The antibody Fv covered a patch of loops and strands on the head-tail adaptor of bacteriophage SPP1 (sequence from an uncultured Caudovirales phage), where small polar and hydrophobic side chains lay among charged ones.

Target sequence: MRPVSIGVEPTAATLTTVYTVPTGYYAKMNLMYIHNAGSGSKYITVQWIDTSASATHDILNQYSMNAKTYLQFNGGAYIVLEEGDQIKIETESGSVFTFLATFEETGLTRQ

Starting Fv: VH: EVQLQESGPSLVKPSQTLSLTCSVTGDPVKVKFWSWIRKFPGNKLEYMGYIENSGRTRYHPSLKSRISITRDTSKNQYYLQLNSVTTEDTATYYCASLLKGVWGAGTTVTVSS VL: DIVLTQSPATLSVTPGDSVSLSCRASQSVREFLHWYQQKSHESPRLLIKYISTLVSGIPSRFSGSGSGTDFTLSINSVETEDFGMYFCQQDYLQPLTFGGGTKLEIK

In silico complex, binder last:
Amino acid sequence: MRPVSIGVEPTAATLTTVYTVPTGYYAKMNLMYIHNAGSGSKYITVQWIDTSASATHDILNQYSMNAKTYLQFNGGAYIVLEEGDQIKIETESGSVFTFLATFEETGLTRQ
Amino acid sequence: EVQLQESGPSLVKPSQTLSLTCSVTGDPVKVKFWSWIRKFPGNKLEYMGYIENSGRTRYHPSLKSRISITRDTSKNQYYLQLNSVTTEDTATYYCASLLKGVWGAGTTVTVSS
Amino acid sequence: DIVLTQSPATLSVTPGDSVSLSCRASQSVREFLHWYQQKSHESPRLLIKYISTLVSGIPSRFSGSGSGTDFTLSINSVETEDFGMYFCQQDYLQPLTFGGGTKLEIK
Repeated sequence: MRPVSIGVEPTAATLTTVYTVPTGYYAKMNLMYIHNAGSGSKYITVQWIDTSASATHDILNQYSMNAKTYLQFNGGAYIVLEEGDQIKIETESGSVFTFLATFEETGLTRQ
Repeated sequence: EVQLQESGPSLVKPSQTLSLTCSVTGDPVKVKFWSWIRKFPGNKLEYMGYIENSGRTRYHPSLKSRISITRDTSKNQYYLQLNSVTTEDTATYYCASLLKGVWGAGTTVTVSS
Repeated sequence: DIVLTQSPATLSVTPGDSVSLSCRASQSVREFLHWYQQKSHESPRLLIKYISTLVSGIPSRFSGSGSGTDFTLSINSVETEDFGMYFCQQDYLQPLTFGGGTKLEIK
């Protein structure tokens, strides 16, 4: 098991892939931290791309966040991502967001 | 330690099915992914696909319509079938555990009339 | 597909020279970049895994470096047994891919 952290300040109004599970792994997403660093209320969408099911699941769908606020998901609940699954985000035009996440990657055969 | 050895025909006619066997000796419990790779004339390597211990397979998209990888756990063997071969399938075929860096010796297969 | 581009295609050197072989990926492969050696009539041999981790039993004159999309295999003071083909390989995303190879040959 190996911890991985990602951090990104995405380009607004652009669907951005922020994480892809490597070949031979599965991952637990056990922290998601979102900060609206901008001056106005703006929305963010966070998607889980379930590659094996050819499906997209909204973790957040155009969720509105007030200026300078944050949202944090941590604790005993997590999303299990399979090989090739992705986390994508898209923020509102004109927004300034920081997106942070932590994953635990477990390799089926990797050393 | 694990050892891998390929076996099968050295010559196959176009349109036929290429069938190869990978025999695993040593400590096969340590091998979790059983891959097939081929090396074309000109030294180009192509990953063909793998089978997991669970039986799940993953194939190179360009081969998906023609390839089958299977295993027989009672014999410690896994198998490659490649249907409808052409002369462009002439290559040296390897079985491998790429994540462990273990490869068989390779077997050269010529597809020719 | 992630394309791995190796350069140069051929390196001609004298034993004792130090060399660097390049591998460039068409997109980030994170740390999931590995190096193989293949001598004539032999199976590929894993030299380096995860960019820079030397495989047990591989001489310390081999080293790897790089990140993301640009990777280098270095051989400090080439020995006669080092001549042959060198391939980079990525296992970040399916399909797994190999570079086109660099031939290291005697000058």

Binder residues carry H: or L: for the heavy or light chain and are numbered sequentially along each; target residues have no prefix. At the start, L:Phe32 and L:Tyr92 rested against Pro22, H:Tyr50 and H:Arg58 engaged Glu83, and L:Arg30 and L:Glu31 paired with Glu105 and Arg2, respectively. All structures and binding effects were computed and would need confirming by experiment.

The modelled interface after H:R58Y/H:L99T/L:Y92N was plausibly far less stable than at the start. The original residues had supplied a salt bridge to Glu83, packing against Thr109 and Pro22, and backbone hydrogen bonds to Thr23. The candidate could not be placed reliably, so its contacts offered no explanation.

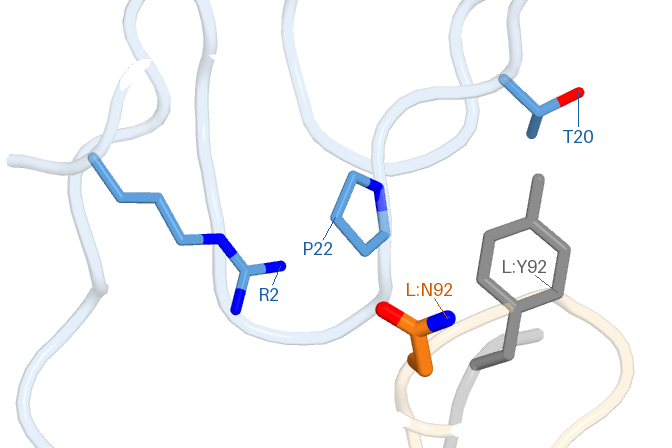
L:Y92N near Thr20 and Pro22, with the old side chain gray, the new one orange and target residues blue. Throughout, dashed lines are the polar contacts of just the one model drawn; the discussion ignores those that don't recur across predictions.

Predicted binding strength for H:R56K/L:F32M/L:D91G seemed far lower than for the starting design. Of the replaced residues, only L:Phe32 had made substantial contact, against Pro22 and Tyr25. Losing its flat ring may have mattered, but again no dependable pose emerged.

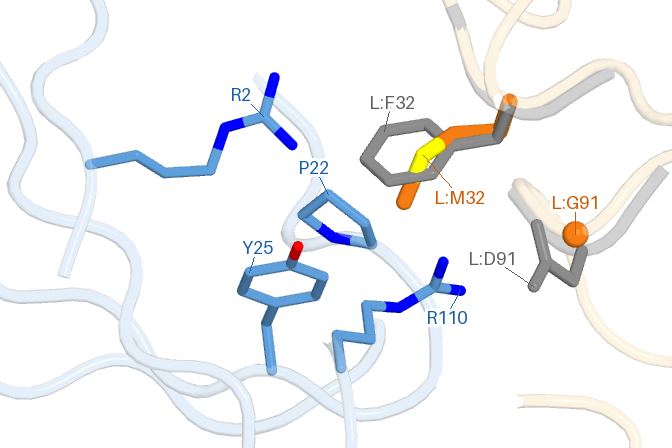
L:F32M/L:D91G laid onto the earlier pose, near Pro22, Tyr25 and Arg110.

The H:E52R variant was predicted to bind more tightly and became the running best. H:Glu52 had put a negative charge beside Glu83. The arginine only grazed Glu83 and Leu108, so relief of repulsion was the likely benefit. H:Arg58 also gained a hydrogen bond to the Glu83 backbone, while H:Lys32 left Thr109.

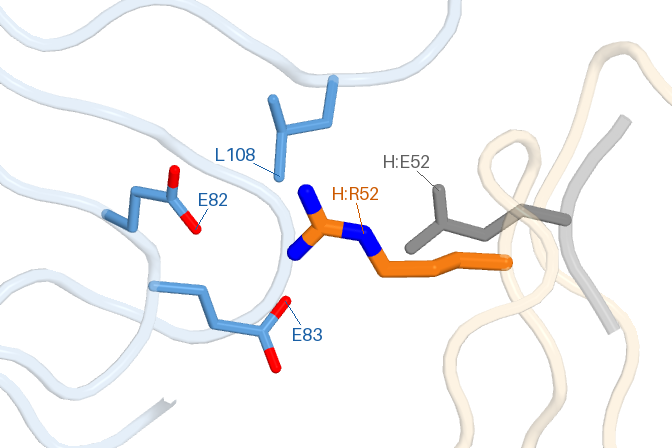
H:E52R near Glu82, Glu83 and Leu108.

The computed interface after H:V31I/H:F33M/L:L93I was plausibly more stable, and these mutations were carried forward. H:Met33 kept the ring's contact with Leu108 but not Gly24, L:Ile93 stayed on Thr20, and H:Ile31 made no lasting contact. Nearby, H:Leu99 gained packing against Leu108 and a backbone pairing with Gln111, and H:Leu98 a backbone hydrogen bond to Arg110. This closer hold on the target's C-terminal tail may explain the gain, though no single mutation could be credited.

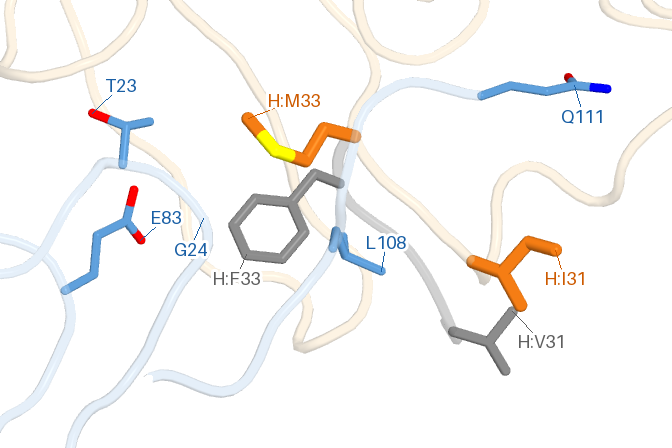
H:V31I/H:F33M near Gly24, Leu108 and Gln111.

Expected binding strength for H:L99Y/L:Y50L seemed lower than for the running best. H:Tyr99 lay against Thr109 and Arg110 but gave up Leu108 and the backbone bond with Gln111. L:Leu50 lost the tyrosine's packing and hydrogen bond at Arg110, and H:Lys100 let go of Gln111, all suggesting a looser tail.

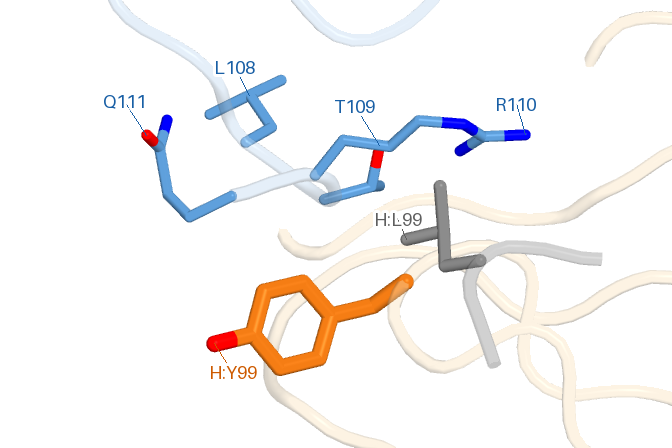
H:L99Y beside the tail from Leu108 to Gln111.

The H:M33E/L:F32A/L:I93T variant was modelled as binding far less tightly than the running best. Hydrophobic contacts with Leu108, Pro22, Tyr25 and Thr20 vanished, and the Fv took a different pose, with H:Glu33 at Ser54 and Thr56 and L:Thr93 at Thr14 and Thr16. Charged or smaller replacements apparently could not hold the original site.

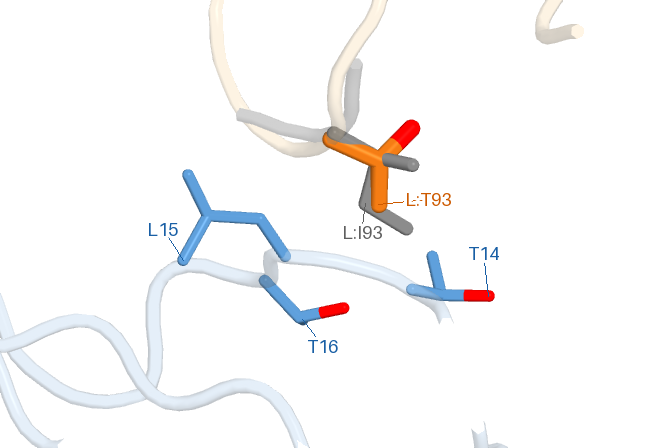
L:I93T near Thr14, Leu15 and Thr16, with the old binder laid onto the new pose.

The predicted interface after H:N53D/L:Q94S was plausibly more stable, making this candidate the running best. Both positions stayed peripheral, H:Asp53 brushing Leu108 and L:Ser94 brushing Thr23. The benefit may have been indirect, since H:Lys32 gained a hydrogen bond to Gln111 and H:Met33 settled against Gly24.

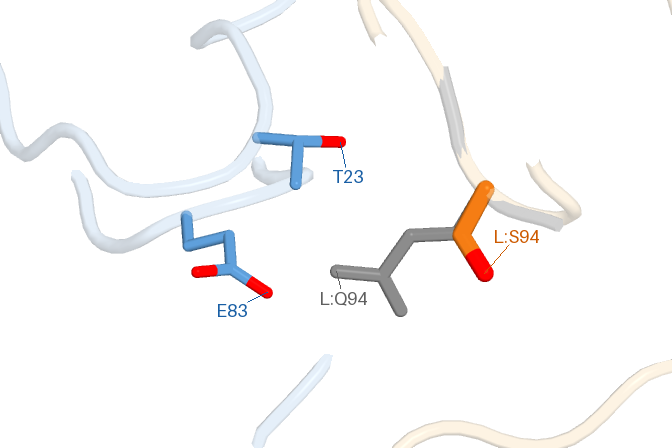
L:Q94S near Thr23 and Glu83.

Computed binding strength for H:K32R/H:K100S seemed lower than for the running best. H:Arg32 kept the charge but lost the hydrogen bond to Gln111, and H:Ser100 was probably too short to lie against Gln111 as the lysine had. L:Tyr50 also slipped off Thr109.

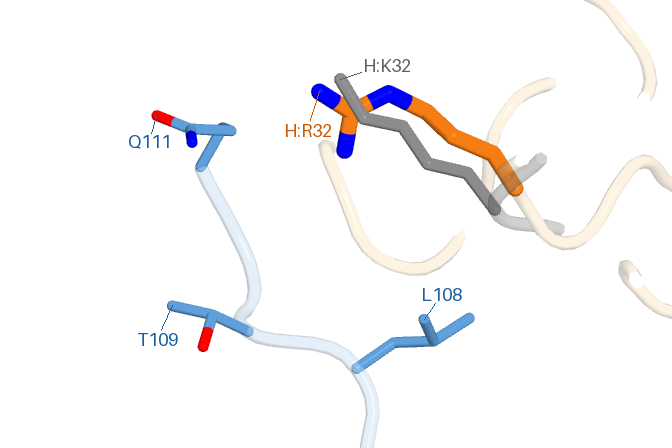
H:K32R near Leu108, Thr109 and Gln111.

The H:D53G variant was expected to bind less tightly than the running best. The aspartate had hardly reached Leu108, yet without it H:Lys32 lost its bond to Gln111, H:Met33 its packing against Leu108, and H:Arg52 its contact with Gly24. A flexible glycine may have unsettled the loop and its neighbours.

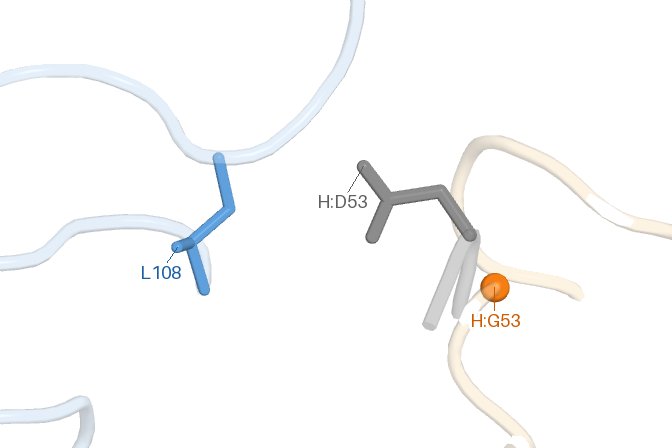
H:D53G near Leu108.

The modelled interface after H:L99Y/L:Y50H/L:S94G was plausibly less stable than that of the running best. H:Tyr99 packed along the tail, again without the backbone bond to Gln111. The smaller ring of L:His50 still met Arg110 but lost the hydrogen bond there and the contact with Thr109. L:Gly94, like the serine, only skimmed Thr23.

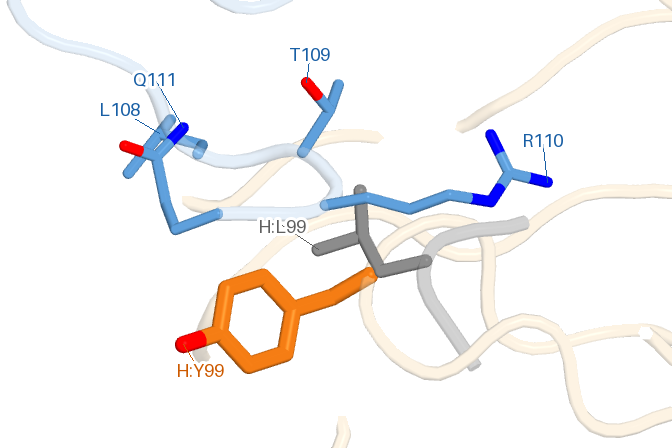
H:L99Y with Leu108, Thr109, Arg110 and Gln111.

Predicted binding strength for H:M33Y/H:R56S seemed far lower than for the running best. H:Tyr33 kept Gly24 and Leu108 and added a hydrogen bond to Glu83, but H:Tyr50 came off Thr23, H:Arg52 off Gly24 and H:Lys32 off Gln111. H:Ser56 lost the arginine's faint contacts with Thr51, Ser52 and Glu83.

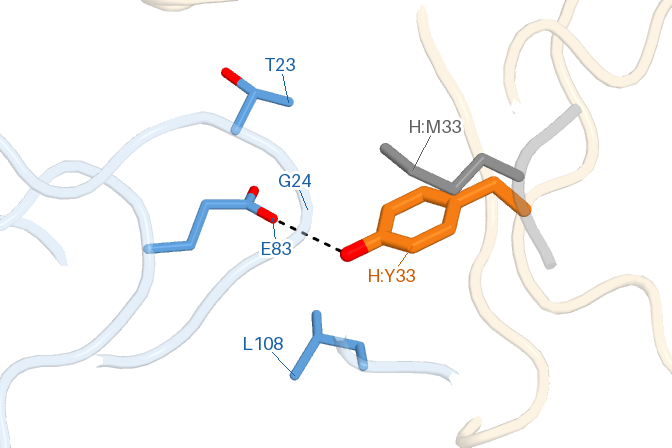
H:M33Y near Thr23, Gly24, Glu83 and Leu108.

The L:R30D variant was computed to bind far less tightly than the running best. L:Arg30 had formed a salt bridge with Glu105 while sitting close to the like-charged Arg2. Aspartate paired with Arg2 instead, and across the interface H:Met33 lost Gly24 and Leu108. Switching partners may have shifted the whole Fv, outweighing the relief of repulsion.

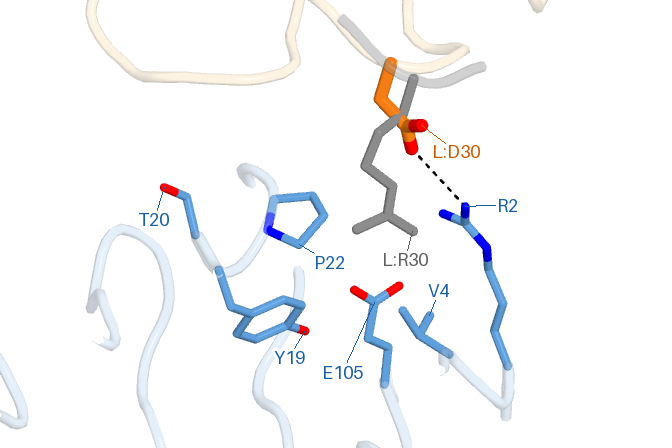
L:R30D near Arg2 and Glu105.

The predicted interface after H:M33Y alone was plausibly less stable than that of the running best. Tyrosine hydrogen-bonded to Glu83 and the Gly24 backbone but left Leu108, and H:Tyr50, H:Arg52 and H:Lys32 lost the same contacts as with H:M33Y/H:R56S. The rigid ring probably crowded a spot that suited flexible methionine. The double mutant's larger drop suggested that H:Arg56 also helped, perhaps through its charge near Glu83.

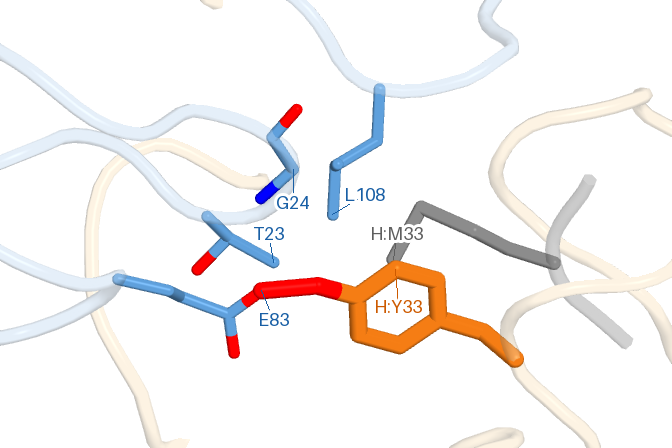
H:M33Y with Gly24, Glu83 and Leu108.

Modelled binding strength for H:L98E/L:K49Q seemed lower than for the running best. H:Glu98 added a salt bridge to Arg110, but the framework residue L:Gln49 lost the lysine's packing against Arg110 and its hydrogen bond to the Gln111 backbone. H:Lys32 and H:Leu99 also lost their bonds to Gln111, and the new charge pair apparently did not compensate.

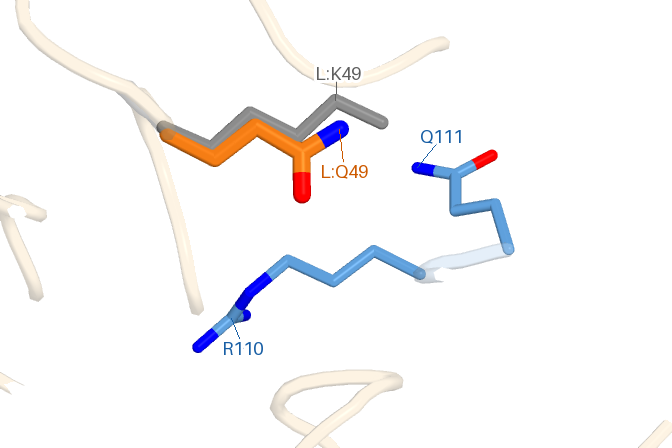
L:K49Q near Arg110 and Gln111.

The H:Y50H/L:Y50L/L:Y92N variant was predicted to bind far less tightly than the running best. H:His50 kept the hydrogen bond to Glu83 but not the packing against Thr23, and L:Leu50 lost hold of Thr109 and Arg110. L:Asn92 made only glancing contacts where tyrosine had covered Pro22 and hydrogen-bonded to Thr20 and Thr23. Smaller side chains likely left both patches underfilled.

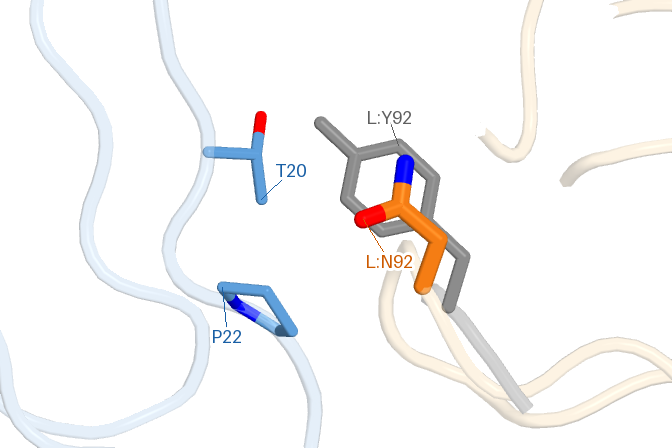
L:Y92N near Thr20 and Pro22.

The overall best design carried H:V31I/H:F33M/H:E52R/H:N53D/L:L93I/L:Q94S. It was predicted to bind far better than the start, with a confidently modelled interface.

Final Fv: VH: EVQLQESGPSLVKPSQTLSLTCSVTGDPVKIKMWSWIRKFPGNKLEYMGYIRDSGRTRYHPSLKSRISITRDTSKNQYYLQLNSVTTEDTATYYCASLLKGVWGAGTTVTVSS VL: DIVLTQSPATLSVTPGDSVSLSCRASQSVREFLHWYQQKSHESPRLLIKYISTLVSGIPSRFSGSGSGTDFTLSINSVETEDFGMYFCQQDYISPLTFGGGTKLEIK

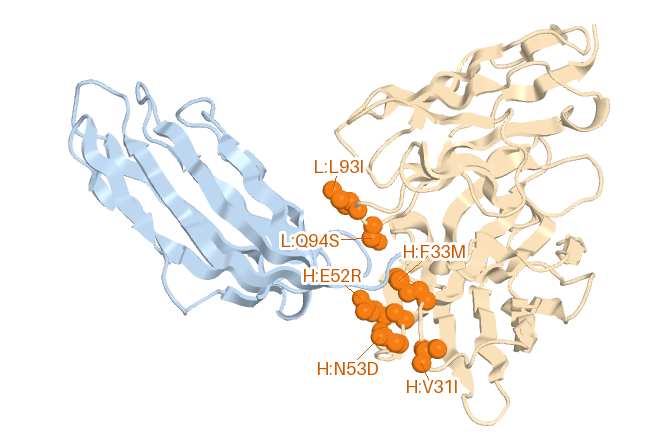
The final complex, with the target pale blue, the binder pale orange and the side chains changed from the start as orange spheres.

Against the target's Thr20 to Tyr25 stretch, the predictions favored aromatic rings at L:Phe32, L:Tyr92 and H:Tyr50, with aliphatic L:Ile93 and L:Leu96 alongside and a flexible, hydrophobic H:Met33 spanning Gly24 and Leu108. They favored positive charge facing the acidic residues: L:Arg30 at Glu105, and H:Arg52, H:Arg56 and H:Arg58 around Glu83, where H:Arg52 ended in a salt bridge.

Along the tail, the favored design enclosed Arg110 with L:Asp91, hydrogen-bonding neighbours and packing from L:Tyr50, L:Lys49 and H:Leu99, while H:Lys32, H:Lys100 and the H:Leu99 backbone held Gln111. Many of these positions were varied only in combination, and some not at all. The predictions argued against shrinking the aromatic residues, acids at H:52 or L:30, tyrosine at H:33 or H:99, glycine at H:53, and new polar bonds gained at the cost of existing packing.